# Editing a nanobody against a MaoC-like dehydratase domain

A histidine, with a ring that can both pack and form hydrogen bonds, is the most distinctive residue of this binding site. It lies on a helix of the target, the N-terminal region of a MaoC-like dehydratase domain-containing protein from Virgibacillus dokdonensis.

Target sequence: MRYRQQIKLTNAWIKRYAQSIGAPLQQKNNAFIAPSTMPTIFWQCFPNPPLHNCVVIHGSQQFIYSKPLVSGMVLDCELTLVKRKKLDTYTFFVFELTCKYNNCICVVSTITLKQVGVSTEVKSNK

Starting nanobody: EVQLLESGGGLVQPGGSLRLSCAASGRISDLDKVAWFRQAPGKERELVSEIAIGDIIYYADSVKGRFTISRDNSKNTLYLQMNSLKPEDTAVYYCNAQRFRRGVLRAYWGQGTLVTVSS

The two are predicted to dock like this:
Amino acid sequence: MRYRQQIKLTNAWIKRYAQSIGAPLQQKNNAFIAPSTMPTIFWQCFPNPPLHNCVVIHGSQQFIYSKPLVSGMVLDCELTLVKRKKLDTYTFFVFELTCKYNNCICVVSTITLKQVGVSTEVKSNK
Amino acid sequence: EVQLLESGGGLVQPGGSLRLSCAASGRISDLDKVAWFRQAPGKERELVSEIAIGDIIYYADSVKGRFTISRDNSKNTLYLQMNSLKPEDTAVYYCNAQRFRRGVLRAYWGQGTLVTVSS
């Protein structure tokens, strides 16, 4: 399973992310440098139908950077499901995210997720 | 806990328009992804459109150019404007939201609203 998405890094988004994790903002020439953990949330930028019915727990995250991410970039991103393993109590997922700028890899991120439940519809009482 | 309530479904002629609303019981700006799904009789539920984190919008190929997703954070409401409706758009339409906090992703669903496109 492979998904592609362009992800635009804006000043506002990097600022909101940094604030949400209590990280200081680093700035150069009116551009913000994204905190190194920011790719953690990029997997949510993709359509993910297998996960929309689930309770999912973040297990782990790995980042391998070749180039820092800065505001103004439009990243060409690819999210690949590299492992799915069904266990008795949960389903284990490993995704690999590759983000490129100008056809050069900036970061490769690996995220591990556990699906532990299924959300149900809210029913009307009438 | 997030509750979602759809409205705006009904019977409409082919080529007509309809606007669906989904009211959220919390701040819709606190949700990381909001979406519309639909389920036609005898078919699996499918993603129609979503607003993902980073304000990235997705449309299924079958609805591109005809449907528009939007949200109004001040009214805590997600919308789906459906234009140029076709009989194959007949389905129960569901509002969906995801919230990711403290390492946990939870999904929430509304009860659905029926859209029938028939002459």

All structures and outcomes here come from a structural model, so they are plausible predictions that no experiment has checked. Residues are numbered sequentially along each chain, not by an antibody scheme.

The histidine is the target's His52, and the nanobody's Phe37, Ala107 and Trp109 start out resting against it. Each round edits the template, the best design so far, which at first is the starting nanobody.

## Lys33 to Gln

What happens when the nanobody's Lys33, in CDR1, becomes a neutral glutamine?

Predicted binding is greatly reduced. The lysine hydrogen-bonds to the target's Asn48 and to the backbone of its Gln44 and Phe46, whereas the glutamine variant cannot be placed reliably. A shorter, uncharged side chain probably cannot serve these acceptors as well.

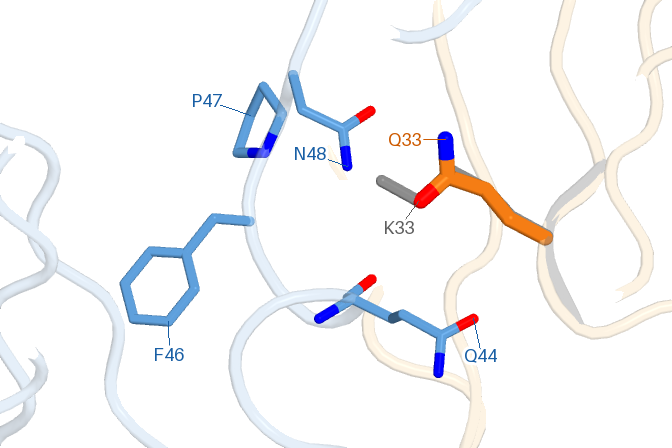
Lys33 to Gln, laid onto the template's pose near target Gln44, Phe46 and Asn48, with the old side chain gray, the new one orange and target residues blue. In every panel, a dashed line is a polar contact in that particular model; a bond that most other predictions lack is treated as absent in the text.

## Gln98 to Asn

How does shortening Gln98 to asparagine affect CDR3?

It reduces predicted binding. The glutamine only grazes the target's Asn48, Leu51 and His52, yet the variant has no dependable pose. The amide may need its full reach, though such light contacts explain little.

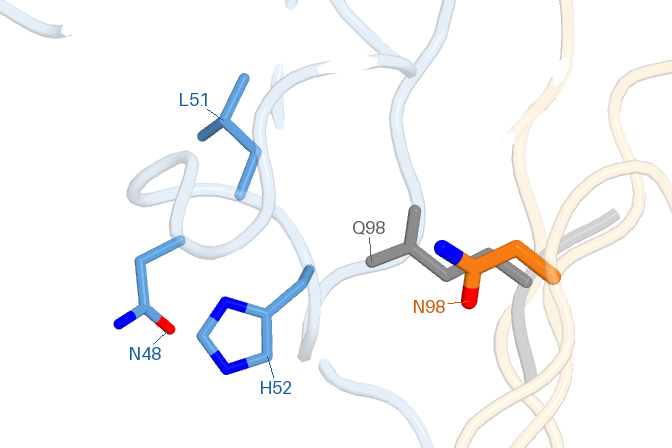
Gln98 to Asn beside target Asn48, Leu51 and His52.

## Ile56 to Arg

What does arginine do in place of Ile56 in CDR2?

The result is a large reduction in predicted binding. The isoleucine packs against the target's Gln5, Ile7 and Cys45, and with arginine the model settles on no clear arrangement. A long, charged side chain likely suits this largely nonpolar patch poorly.

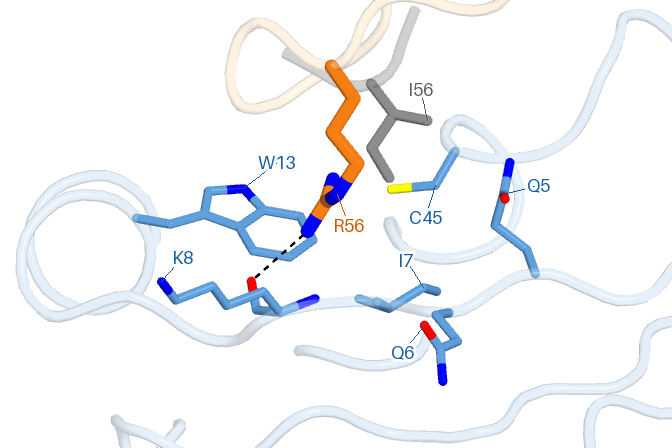
Ile56 to Arg near target Gln5, Ile7 and Cys45.

## Tyr58 to Val

And if Tyr58, also in CDR2, becomes valine?

Predicted binding is reduced. The tyrosine lies against the target's Pro47, while the valine variant's position is uncertain. Aromatic rings pair well with proline, and valine presumably offers too little surface to replace one.

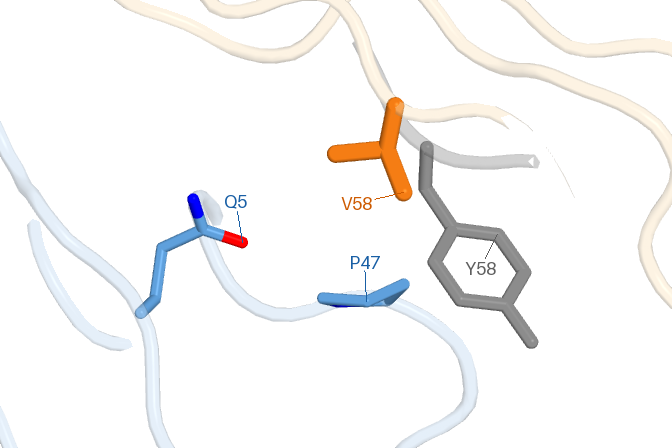
Tyr58 to Val with target Gln5 and Pro47.

## Leu105 to Phe

How does phenylalanine fare in place of Leu105 in CDR3?

This edit reduces predicted binding. The leucine packs on the target's Trp43 and Val56, and its backbone hydrogen-bonds to that of Val56. No trustworthy pose emerges with phenylalanine, whose rigid ring may be too bulky for the space.

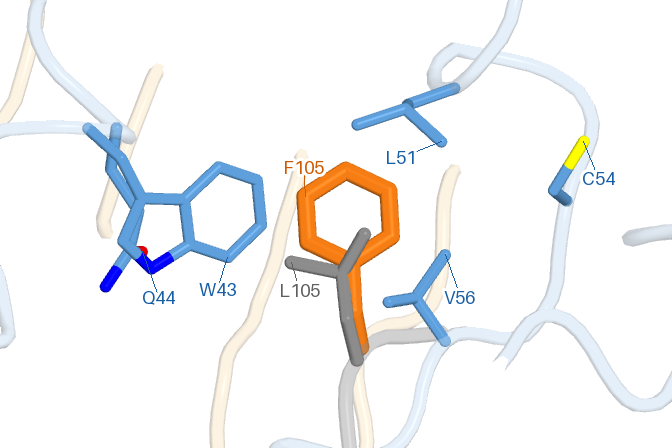
Leu105 to Phe among target Trp43, Leu51 and Val56.

## Val104 to Ala

What comes of trimming the neighboring Val104 to alanine?

Predicted binding is reduced, and the variant cannot be docked with confidence. The valine only brushes the target's Val55, Val56 and Ile57, so contacts give little explanation. Its branched side chain may help keep CDR3 extended along that strand.

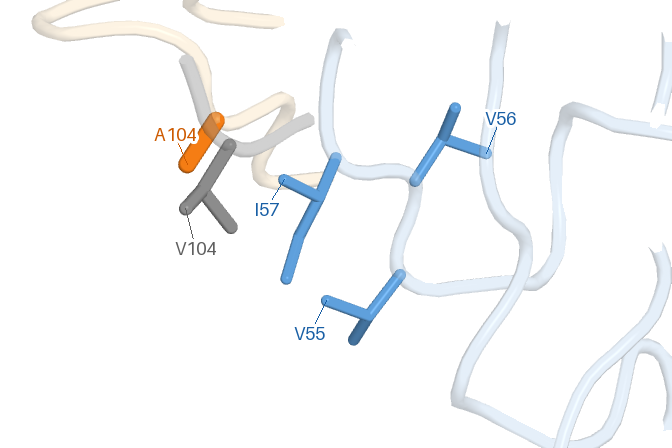
Val104 to Ala alongside target Val55, Val56 and Ile57.

## Leu105 to Val

Back at the nanobody's Leu105, what does valine do?

Valine reduces predicted binding. The model finds no reliable pose in which to compare it with leucine's packing on the target's Trp43 and Val56. It is just as nonpolar but shorter, so it may not fill the space.

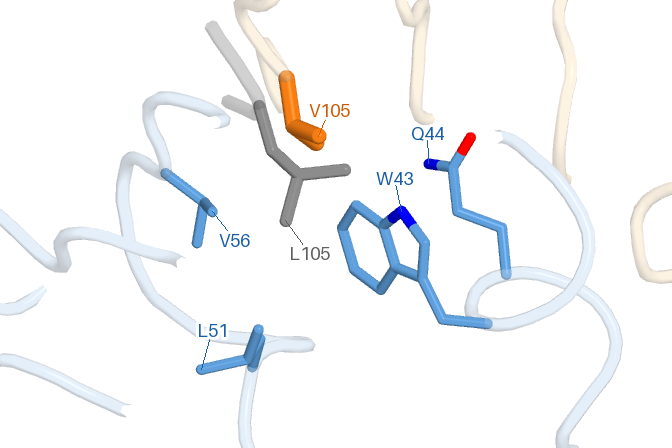
Leu105 to Val near target Trp43 and Val56.

## Lys33 to His

How does histidine compare with the nanobody's Lys33?

Predicted binding is sharply reduced, and the pose becomes uncertain. Histidine can donate hydrogen bonds, but like glutamine it is shorter than lysine and mostly neutral. Both results suggest that the target's loop around Phe46 and Asn48 favors a long, positively charged donor.

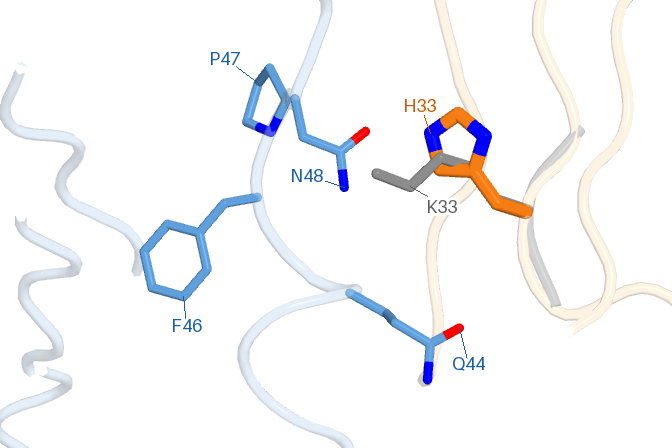
Lys33 to His, laid onto the template's pose near target Gln44, Phe46 and Asn48.

## Glu50 to Asp

What follows when Glu50 in CDR2 is shortened to aspartate?

Predicted binding is essentially unchanged. Glutamate skims the target's Phe46 and Pro47, and aspartate skims only Pro47, while the nanobody's Ile53 loses touch with target Cys45. Either acid seems acceptable at this lightly engaged position, and the template keeps glutamate.

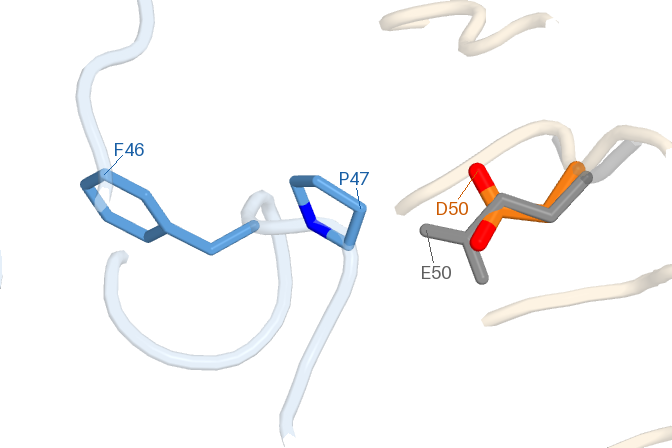
Glu50 to Asp beside target Phe46 and Pro47.

## Tyr58 to Trp

What is the effect of tryptophan in place of the nanobody's Tyr58?

Predicted binding is improved. Tryptophan packs on the target's Pro47, as tyrosine does, so the gain does not come from a new partner. Its broader ring probably covers the proline better, which fits the loss seen with valine. Trp58 joins the template.

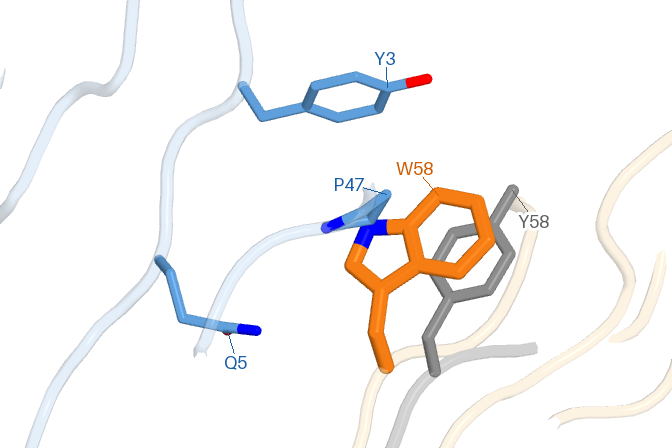
Tyr58 to Trp with target Tyr3, Gln5 and Pro47.

## Gly54 to Ile

What happens when Gly54 in CDR2 becomes isoleucine?

The edit greatly improves predicted binding. Glycine hardly reaches the target's Trp13, whereas isoleucine packs on both Trp13 and Cys45, likely covering nonpolar surface that was left open.

The interface also shifts elsewhere. The nanobody's Trp58 now meets target Tyr3, and its Asn96 packs on and hydrogen-bonds to target His52. Meanwhile, its Lys33 loses the bond to target Gln44, its Ile53 leaves target Ile41, and its Ile56 leaves target Gln5. The new template carries Ile54 and Trp58.

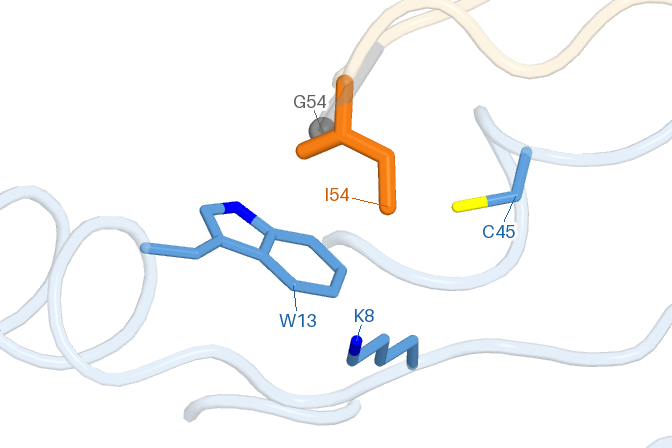
Gly54 to Ile near target Trp13 and Cys45.

## Ile53 to Gly

What if the adjacent Ile53 becomes glycine?

Predicted binding is heavily reduced. The isoleucine packs on the target's Gln44 and Cys45, but glycine holds no lasting contact. The nanobody's Ile54 also loses target Cys45 and its Leu105 loses target Trp43, although its Lys33 regains the bond to the target's Gln44 backbone. Lost packing and a more flexible CDR2 are plausible causes.

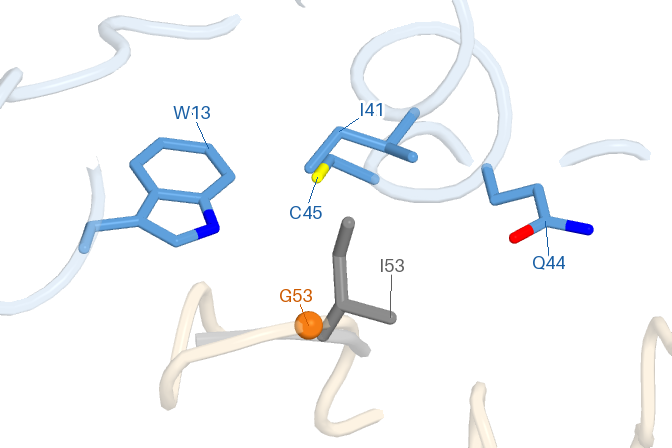
Ile53 to Gly with target Trp13, Ile41, Gln44 and Cys45.

## Ile54 to Tyr

How does tyrosine compare with the nanobody's Ile54?

With tyrosine, predicted binding is reduced. The ring keeps the target's Trp13 and reaches Arg16 and Ile41, but gives up Cys45. The nanobody's Ile53 regains target Ile41, while its Leu105 slips off target Trp43. The larger side chain may disturb the fit despite reaching farther.

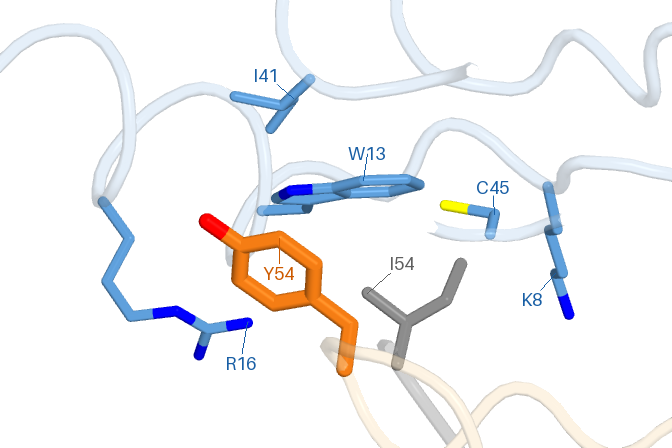
Ile54 to Tyr among target Trp13, Arg16, Ile41 and Cys45.

## Ile54 to Glu

What does a negatively charged glutamate do at the same position?

It leaves predicted binding about unchanged. Glutamate lacks isoleucine's contact with the target's Cys45, but it packs on and hydrogen-bonds to Trp13 and forms a salt bridge with Arg16. The nanobody's Gln111 also meets target Val122. The polar bonds appear to offset the lost packing, and Ile54 stays in the template.

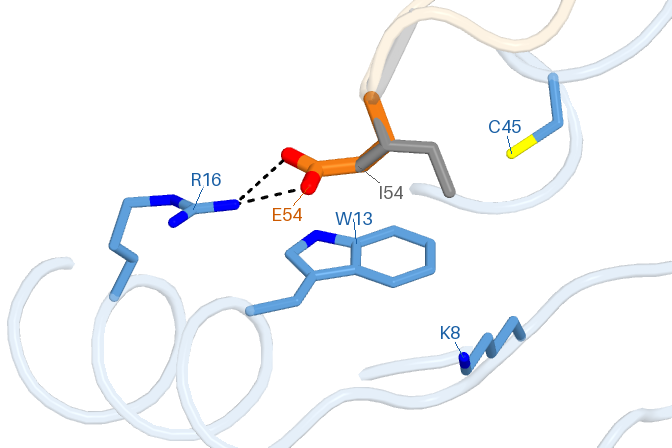
Ile54 to Glu with target Trp13, Arg16 and Cys45.

## Ile54 to Leu

And how does leucine, an isomer of isoleucine, fare there?

Predicted binding is reduced. Leucine touches the target's Trp13 but misses Cys45, and the nanobody's Asn96 loses its packing and side-chain bond with target His52. Branching farther from the backbone seems to fit less well, and leucine has no polar group to compensate as glutamate does.

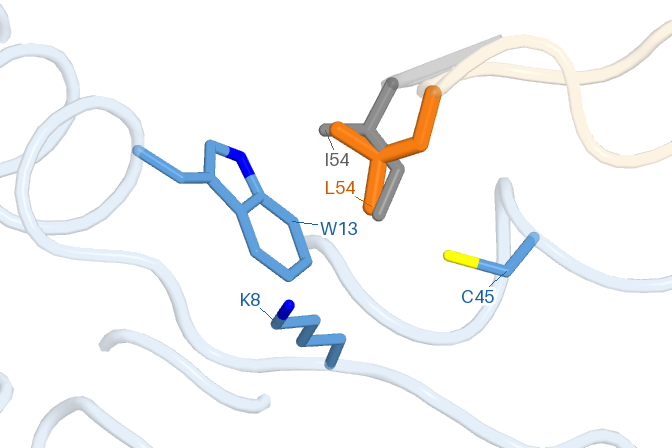
Ile54 to Leu near target Trp13 and Cys45.

## Leu105 to Met

What does methionine do in place of Leu105 in CDR3?

Predicted binding is practically unchanged. In the current template, leucine packs on the target's Trp43, Leu51 and Val56. Methionine loses Trp43 but keeps the others and the backbone bond to Val56, while the nanobody's Asn96 drops a hydrogen bond to target His52. A flexible chain of about leucine's size probably adapts where phenylalanine and valine cannot. The template retains leucine.

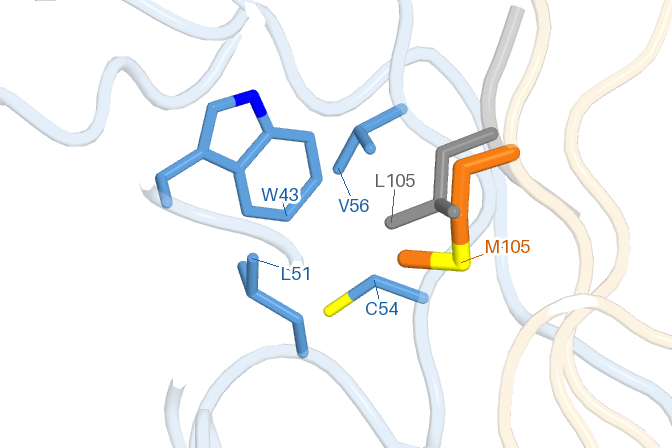
Leu105 to Met among target Trp43, Leu51 and Val56.

## Asn96 to Ser

What happens when Asn96, at the base of CDR3, becomes serine?

Serine improves predicted binding. Asparagine packs on the target's His52 and hydrogen-bonds to its side chain and backbone, whereas serine keeps only the side-chain bond. Elsewhere, the nanobody's Phe37 and Leu47 gain packing on target Pro49, and its Ile56 returns to target Gln5. The smaller residue may let the surfaces settle closer together. Ser96 enters the template.

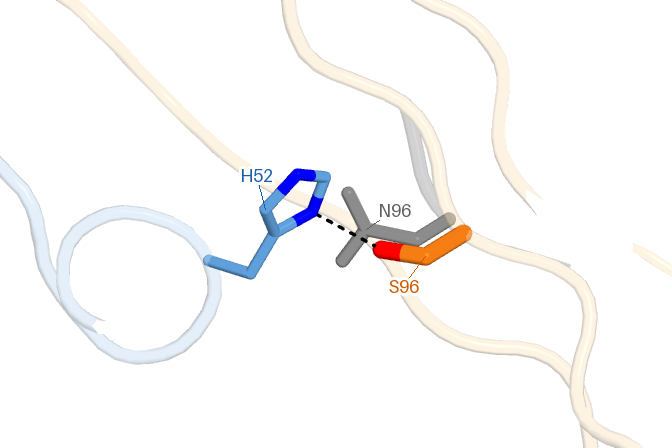
Asn96 to Ser beside target His52.

## What does this target want from a binder?

The best design overall combines Tyr58 to Trp, Gly54 to Ile and Asn96 to Ser. Its predicted binding is greatly improved over the start, and the model is confident in its interface.

Final nanobody: EVQLLESGGGLVQPGGSLRLSCAASGRISDLDKVAWFRQAPGKERELVSEIAIIDIIWYADSVKGRFTISRDNSKNTLYLQMNSLKPEDTAVYYCSAQRFRRGVLRAYWGQGTLVTVSS

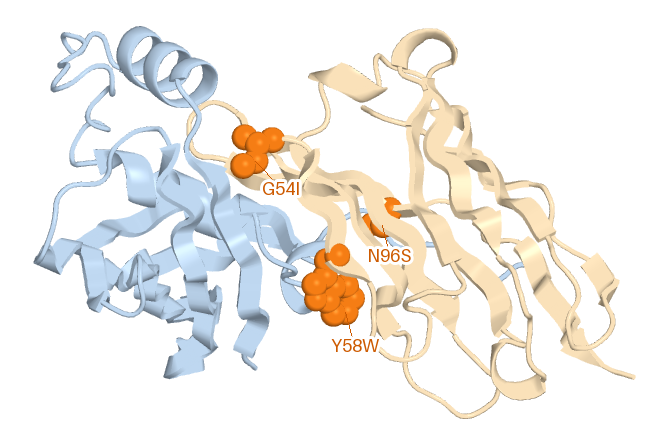
The final complex, with the target pale blue, the nanobody pale orange and the side chains that differ from the start as orange spheres.

In CDR2, the predictions favor isoleucines at 53, 54 and 56 around the target's Cys45, and a broad aromatic ring at 58 over its Pro47 and Tyr3. Glutamate is a comparable option at 54, where it can bond to target Trp13 and Arg16. In CDR1, they favor lysine at 33, facing the backbone of the target's Phe46.

Around the target's His52, the predictions favor a small hydrogen-bonding serine at nanobody position 96 and a full-length glutamine at 98. The framework's Phe37 and Trp109 also pack there, though neither was varied. Along the target's Val56 strand, CDR3 forms backbone hydrogen bonds and does best with valine at 104 and leucine or methionine at 105.

The largest predicted losses come from glutamine or histidine at nanobody position 33, glycine at 53 and arginine at 56. The predictions also disfavor glycine, tyrosine or leucine at 54, valine at 58, asparagine at 98, alanine at 104, and phenylalanine or valine at 105.